# Designing a nanobody against an ArnR1-like winged helix-turn-helix protein

The target is an ArnR1-like winged helix-turn-helix domain-containing protein from Chlamydiota bacterium.

Target sequence, possibly a single domain: MSQRKKSKEELYLLKLFKLSKSSAMDRYKLGNALGYHTKSVDTIVQTLTKNNFLKKDGDEVYLTELGLSLARSLLHD

Starting nanobody, numbered sequentially: QVQLVESGGGLVQAGGSLRLSCAASRRTGSIYFMAWFRQAPGKEREFVAKIDWNDGTTTYGDSVKGRFTISRDKGKNTVYLQMDSLKPEDTAVYYCAAVVLRTSSGTYYWSAYWGQGTQVTVSS

Here is the predicted structure of the unmutated complex.
Amino acid sequence: MSQRKKSKEELYLLKLFKLSKSSAMDRYKLGNALGYHTKSVDTIVQTLTKNNFLKKDGDEVYLTELGLSLARSLLHD
Amino acid sequence: QVQLVESGGGLVQAGGSLRLSCAASRRTGSIYFMAWFRQAPGKEREFVAKIDWNDGTTTYGDSVKGRFTISRDKGKNTVYLQMDSLKPEDTAVYYCAAVVLRTSSGTYYWSAYWGQGTQVTVSS
């Protein structure tokens, strides 16, 4: 995989992985760490949830096993 | 549109073996990795095995390590799960998943696709 600009979704997923691995984290606190507005976080979370890379628990999110697999593969590249 | 078709499920006695296959459609594009998950009645979907598509690196869930082997045939866009030393607790619907690199308007992103599942039943 060549070096390329990562999407907001990829950066969000990787930040969650780096900060908490498989543990839950507040979705908006994570978004704030990346400089993302609430509406952007909602869209990102919806997209990642739809693809089963993360799950919601109230205002918190955590990586699924598929999401962890993707994060590890992205870091390996 | 990516389509994943699992096959090879069935009924087998404890201690037996089965081999599952999952073929991805020819229009799949750039597969990043393929994986197997399983779901027993009343339980959440559980990770079984993953294979990275280019270099073949494998990862296994703890409950299947040493008994199951994931492999791939890149030419057929197919992933396999060899299941040996089967136990009644391996009874589940087994799902194939593929994570594919996609592009839209010059932006790269990852999409996950799931098969419909194949039943594996291990009798005691």
């Amino acid at each position: 995989m060549s070096q390329r600009k990562k999407s907001k979704e990829e950066l969000y997923l990787l930040k969650l992985f780096k900060l908490s691995k498989s543990s839950a984290m507040d979705r908006y606190k994570l978004g704030n760490a990346l400089g993302y507005h609430t509406k952007s976080v909602d869209t990102i979370v919806q997209t990642l949830t739809k693809n089963n890379f993360l799950k919601k628990d109230g205002d918190e999110v955590y990586l699924t096993e598929l999401g962890l697999s993707l994060a590890r593969s992205l870091l390996h590249d | 549109q990516v389509q994943l078709v699992e096959s090879g499920g069935g009924l087998v006695q404890a201690g037996g073996s089965l081999r599952l296959s999952c073929a991805a459609s020819r229009r799949t594009g750039s597969i990043y990795f393929m994986a197997w998950f399983r779901q027993a009645p009343g339980k959440e979907r559980e990770f079984v095995a993953k294979i990275d598509w280019n270099d073949g690196t494998t990862t296994y869930g703890d409950s299947v390590k040493g008994r199951f082997t994931i492999s791939r045939d890149k030419g057929k866009n197919t992933v396999y799960l060899q299941m040996d030393s089967l136990k009644p607790e391996d009874t589940a619907v087994y799902y194939c998943a593929a994570v594919v690199l996609r592009t839209s308007s010059g932006t790269y992103y990852w999409s996950a696709y799931w098969g419909q599942g194949t039943q594996v039943t291990v009798s005691s």

All structures and binding effects described here are computed, and none has been measured.

## Trial 1: N54S

The binder's N54, in CDR2, has no persistent contact with the target. The N54S variant is set against the parent sequence, here the starting nanobody, and its predicted binding is about the same. Serine makes no lasting contact either, which probably explains why the shorter side chain matters so little. The parent keeps N54.

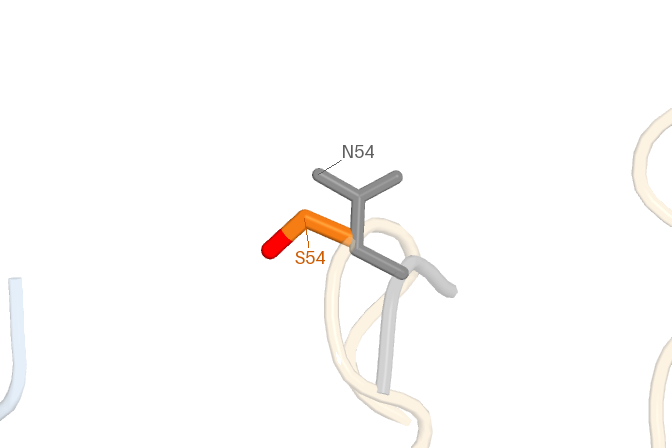
N54S, with no target residue near enough to draw; close-ups show old side chains in gray, new ones in orange and target residues in blue. These views use one predicted model apiece and draw its polar contacts as dashes; the text counts only contacts that most of the models share.

## Trial 2: F33N and V99W

In the binder, F33 of CDR1 rests against the target's L66, S69 and L70, while V99 of CDR3 meets the target's F53 and L66. With F33N and V99W together, predicted affinity is far lower than the parent's.

No reliable bound structure emerges. Asparagine may be too polar for this largely hydrophobic patch, or tryptophan too bulky, but the effects cannot be separated. Both changes are dropped.

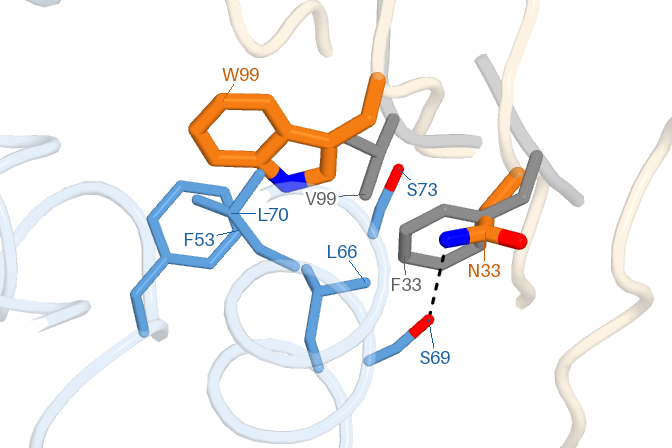
F33N and V99W with target residues F53, L66, S69, L70 and S73.

## Trial 3: Y32L and V99L

The binder's Y32, in CDR1, lies against target residues L70, S73 and D77, hydrogen bonding to D77 and the S73 backbone. Y32L is paired with V99L, beside the target's F53 and L66. According to the prediction, this variant binds worse than the parent.

Its placement on the target is uncertain. Both new side chains are hydrophobic, so shape may matter as well as greasiness, although neither change is tested alone. Neither is kept.

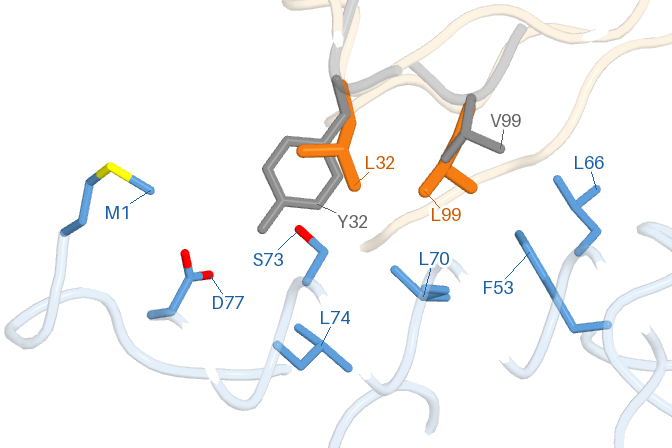
Y32L and V99L with target residues including F53, L66, L70, S73 and D77.

## Trial 4: F33Q

F33Q puts a flexible amide in place of the binder ring that covers the target's L66, S69 and L70. It would seem that this leaves predicted affinity lower.

The model offers no dependable complex to inspect, but a polar amide is plausibly a poor partner for the leucines. F33 stays.

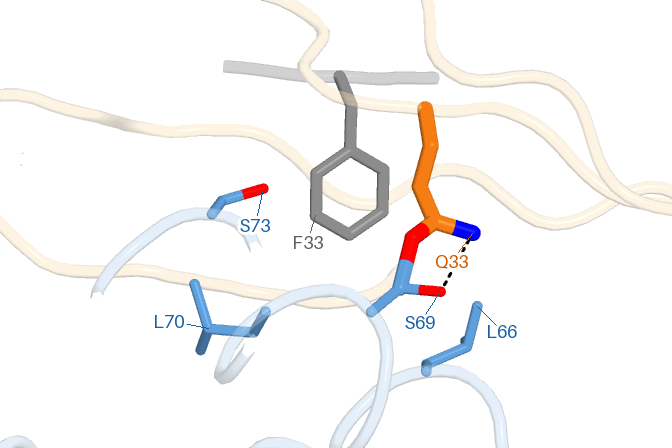
F33Q with target residues L66, S69, L70 and S73.

## Trial 5: L101V

The binder's L101, in CDR3, only grazes the target's R4. Set against the parent, the L101V variant shows far superior predicted binding.

Valine itself has no regular contact with the target. Further along the loop, however, the binder's G106 gains a backbone-to-backbone hydrogen bond with the target's K5, and the binder's T107 settles against the target's S7. The smaller, beta-branched residue may help indirectly, by favoring a loop shape that reaches this N-terminal segment. L101V joins the parent sequence.

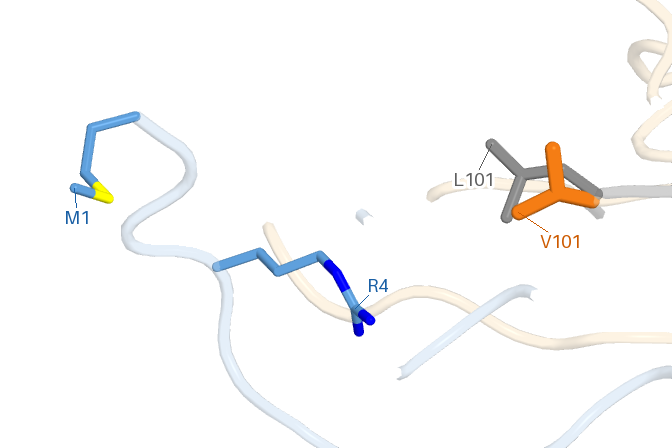
L101V with target residues M1 and R4.

## Trial 6: Y32F

The binder's Y32 now touches the target's L74 as well as L70, S73 and D77. For Y32F, which removes its hydroxyl, computed affinity is similar to the parent's.

Phenylalanine retains the packing but loses the hydrogen bonds to D77 and the S73 backbone. The ring therefore appears to supply most of this position's value, perhaps because the hydroxyl could bond nearly as well with water. The parent retains Y32.

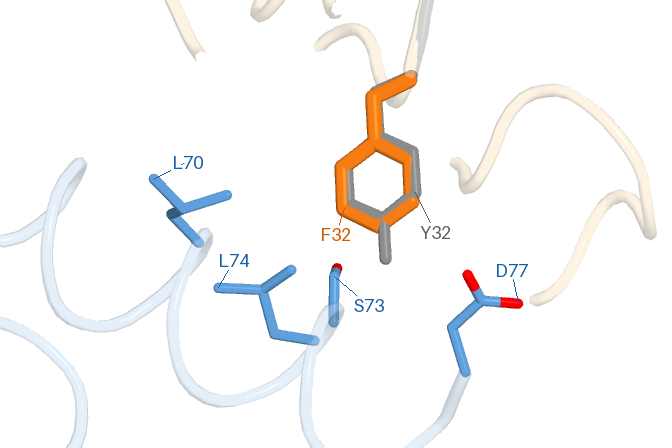
Y32F with target residues L70, S73, L74 and D77.

## Trial 7: Y32I and D52E

Y32I replaces the binder ring beside the target's L70, S73, L74 and D77. D52E lengthens a CDR2 side chain that hydrogen bonds to the target's S73. The prediction has this variant binding far worse than the parent.

No trustworthy binding geometry is obtained. Isoleucine may be unable to cover the same surface as a flat ring, but this trial cannot assign the loss to either change. The pair is discarded.

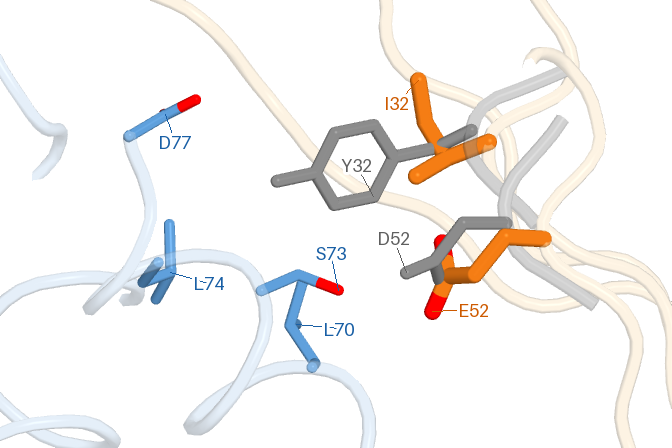
Y32I and D52E with target residues L70, S73, L74 and D77.

## Trial 8: Y32M and Y108H

Y32M alters the same binder ring, while Y108H alters a CDR3 residue lying against the target's R4. Together they appear to leave predicted affinity lower.

Methionine still reaches L70 and S73, but gives up L74, D77 and the tyrosine's hydrogen bonds. Histidine stays against R4 and adds a hydrogen bond to it. Reduced coverage at position 32 is a plausible cause, though histidine could also contribute. Neither change is adopted.

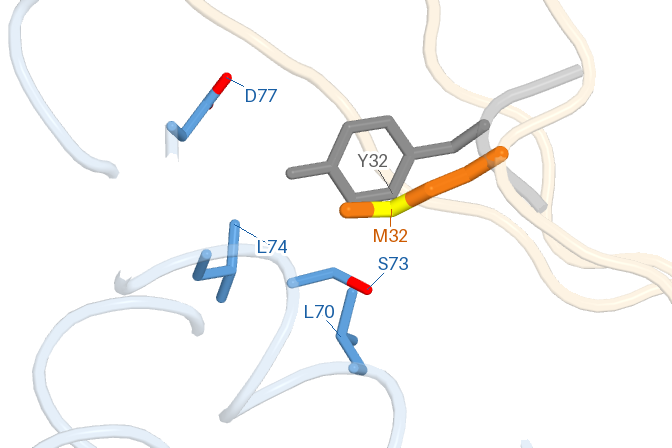
Y32M with target residues L70, S73, L74 and D77.

## Trial 9: V99W and W110M

The binder's V99 contacts the target's F53 and L66, and W110, also in CDR3, spans the target's E10, F53, L70 and L74. When V99W with W110M is compared with the parent, its modelled binding is far inferior.

The bound arrangement is too uncertain to interpret. Crowding at position 99, loss of the ring at 110, or both could be responsible. The parent is unchanged.

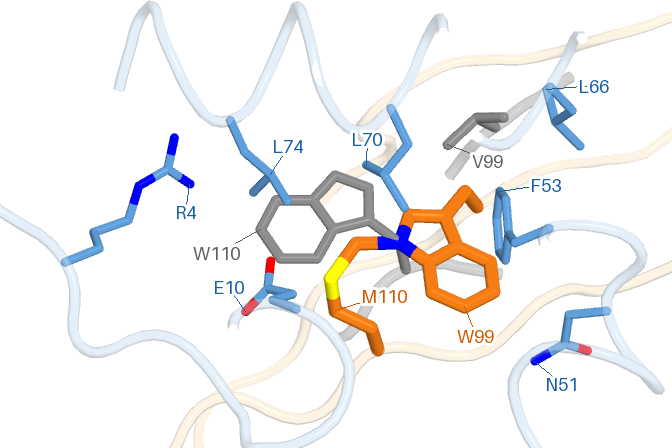
V99W and W110M with target residues including E10, F53, L66, L70 and L74.

## Trial 10: F33L

F33L substitutes an aliphatic side chain for the binder ring next to the target's L66, S69 and L70. The variant's expected affinity is far lower than the parent's.

Leucine reaches only L66. The binder's Y32 also loses its L74 contact and its bond to the S73 backbone, and G106 loses its bond to the target's K5. A new hydrogen bond from the binder's W110 to the target's E10 does not compensate. Hydrophobicity alone seems insufficient here, and phenylalanine may help seat the neighboring loops. F33 is retained.

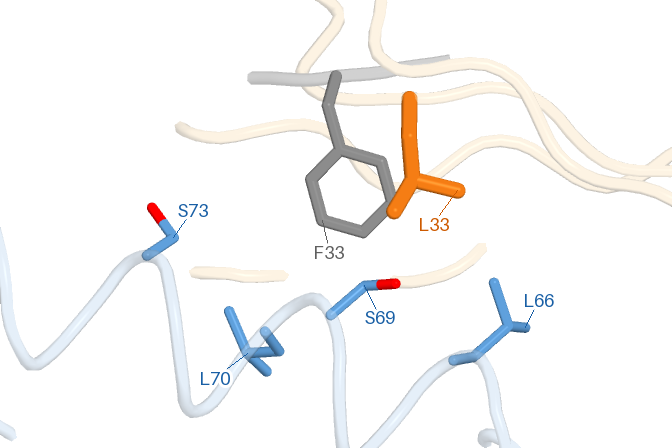
F33L with target residues L66, S69, L70 and S73.

## Trial 11: W110Y

W110Y places a smaller aromatic residue where the binder's tryptophan meets the target's E10, F53, L70 and L74. According to the prediction, the variant binds better than the parent.

Tyrosine keeps F53, L70 and L74 while letting go of E10. Its ring may fit the hydrophobic cluster more comfortably, though the contacts alone do not explain the gain. W110Y is carried forward alongside L101V.

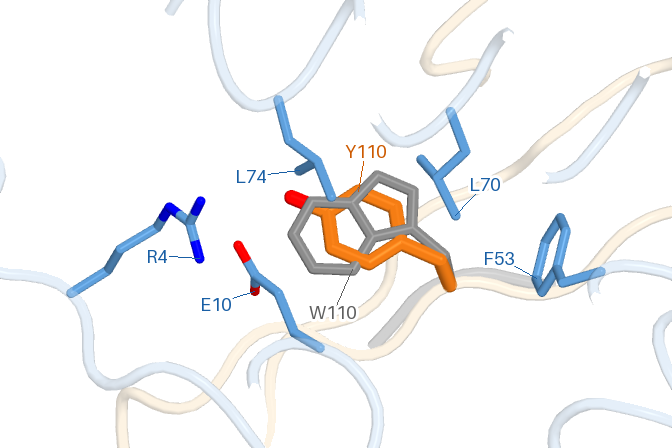
W110Y with target residues R4, E10, F53, L70 and L74.

## Trial 12: Y110L

Y110L removes the binder ring that now lies against the target's F53, L70 and L74. This would seem to leave computed affinity far lower.

Leucine touches E10 and L70 but misses F53 and L74, and the binder's T107 and Y109 both lose the target's S7. Since tryptophan and tyrosine each span the hydrophobic cluster, an aromatic ring is probably needed to bridge it and support the loop. Y110 stays.

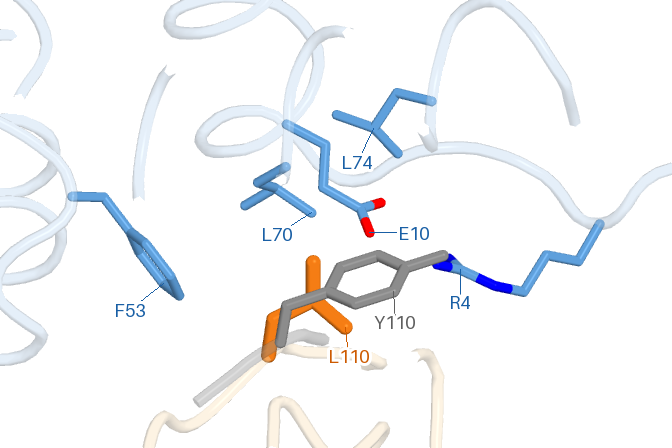
Y110L with target residues R4, E10, F53, L70 and L74.

## Trial 13: T107H

The binder's T107, in CDR3, sits against the target's K5 and S7. The T107H variant is set against the parent, and its predicted binding is inferior.

Histidine merely brushes these residues, and the binder's Y109 loses S7, although Y110 gains packing and a hydrogen bond with the target's E10. Compact threonine may let the loop lie closer to the N-terminal segment. The change is not kept.

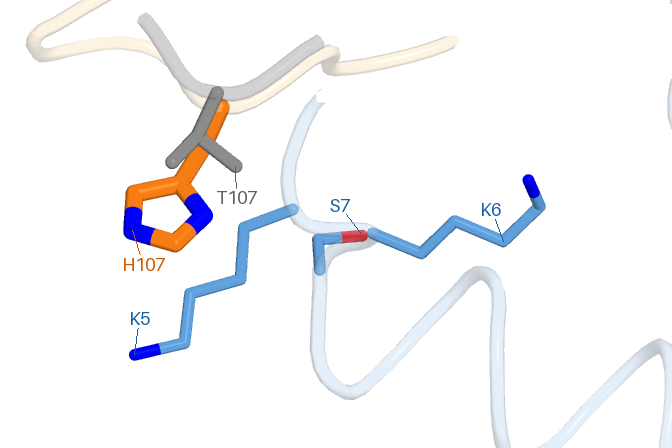
T107H with target residues K5, K6 and S7.

## Trial 14: Y109N

The binder's Y109, also in CDR3, leans on the target's S7. For Y109N, predicted affinity is lower than the parent's.

Asparagine forms no lasting contact, probably because it lacks tyrosine's reach and broad face. The binder's Y110 again touches and hydrogen bonds to the target's E10, and again this fails to offset the loss. Y109 remains.

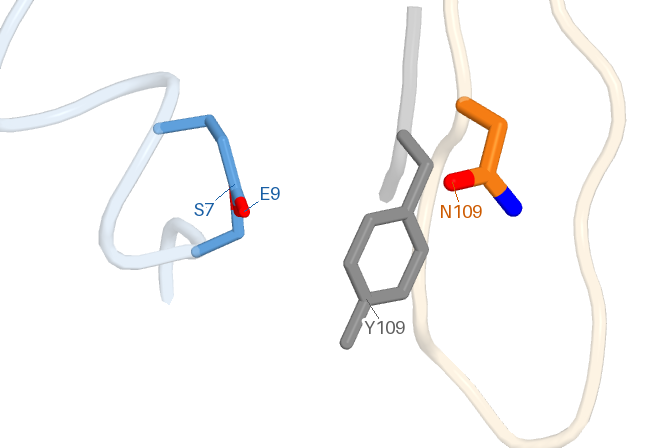
Y109N with target residues S7 and E9.

## Trial 15: F33H

In the current parent, the binder's F33 covers the target's L66, S69, L70 and S73. F33H offers a smaller, polar ring. The variant is predicted to bind far worse than the parent.

Histidine hydrogen bonds to S69 and S73 and touches S69, but abandons both leucines. The binder's A112 also loses its backbone hydrogen bond to the target's N51. Bonds to the serines appear to be a poor exchange for nonpolar coverage, so F33 is kept.

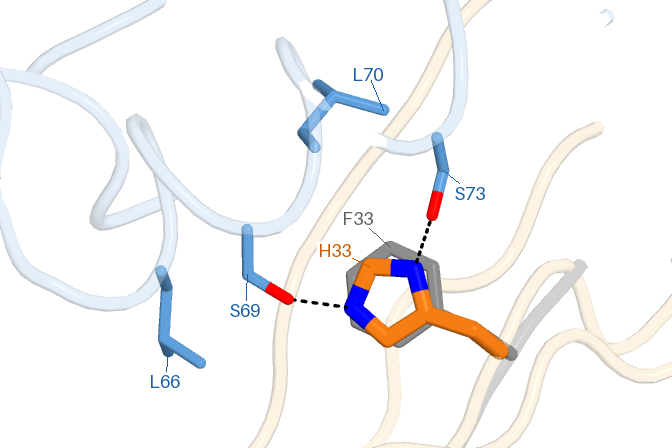
F33H with target residues L66, S69, L70 and S73.

## Trial 16: D52E and Y108R

The binder's D52 hydrogen bonds to the target's S73. Its Y108 rests against the target's R4 and shares a backbone hydrogen bond with K5. It would seem that D52E with Y108R leaves predicted affinity higher.

The longer glutamate preserves the S73 bond and adds packing against S73 and the target's H76. Arginine loses the K5 bond but forms a salt bridge with the target's D77, while staying against R4 despite their like charges. Either change or both may account for the gain. Since D52E is tolerated here, Y32I becomes the likelier cause of the loss in trial 7. Both D52E and Y108R enter the parent sequence.

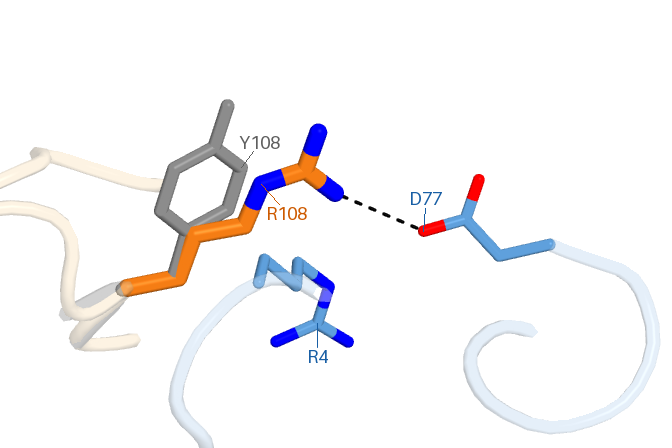
Y108R with target residues R4 and D77.

## Trial 17: F33M and A112S

F33M changes the binder residue covering the target's L66, S69, L70 and S73. A112S changes a CDR3 residue that touches the target's N51 and F53 and hydrogen bonds to N51 through its backbone. Compared with the parent, the variant's modelled binding is inferior.

Methionine retains only S69 and L70. Serine keeps the backbone bond and the F53 contact, trading packing against N51 for a hydrogen bond to that residue's backbone. The binder's framework residue F47 gains contact with the target's E65. Reduced coverage at position 33 would fit the earlier trials, but A112S may share responsibility. Both changes are dropped.

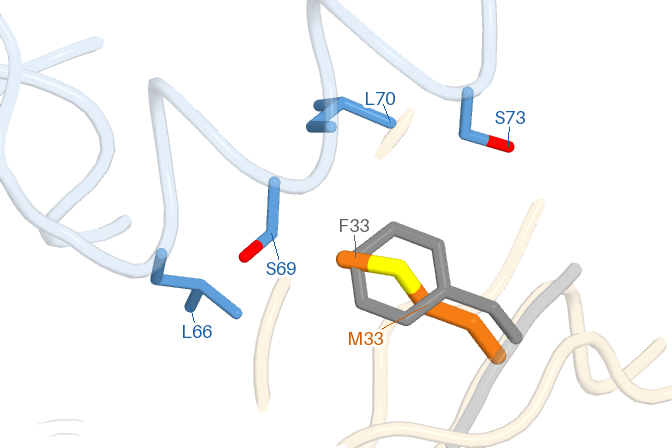
F33M with target residues L66, S69, L70 and S73.

## The resulting design

The best design carries D52E, L101V, Y108R and W110Y. It is predicted to bind far better than the starting nanobody, with a confidently modelled interface.

Final sequence: QVQLVESGGGLVQAGGSLRLSCAASRRTGSIYFMAWFRQAPGKEREFVAKIEWNDGTTTYGDSVKGRFTISRDKGKNTVYLQMDSLKPEDTAVYYCAAVVVRTSSGTRYYSAYWGQGTQVTVSS

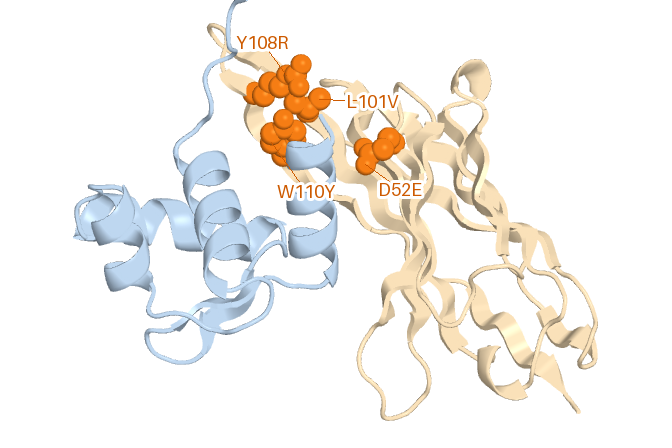
The final complex, with the target in pale blue, the binder in pale orange and side chains that differ from the start as orange spheres.

## What this target wants from a binder

The predictions favor aromatic coverage of the target's F53, L66, L70 and L74. Binder position 33 does best with phenylalanine. Position 110 prefers tyrosine to tryptophan, and leucine serves it poorly. At position 32, tyrosine and phenylalanine perform about equally. The binder's V99, A112 and framework residues F37 and W114 complete this patch. Larger residues at 99 fare badly, though they are tested only alongside other changes.

Around this core, the predictions favor a CDR3 that lies along the target's N-terminal segment, with valine at 101, compact threonine at 107 and tyrosine at 109. They also favor the combination of glutamate at 52, reaching the target's S73 and H76, and arginine at 108, pairing with its D77. The binder's K50 and D55 supply further hydrogen bonds, but are not varied.

The main thing to avoid is replacing the central rings with aliphatic or small polar side chains. In these models, extra hydrogen bonds to the target's E10, S69 or S73 do not make up for lost packing.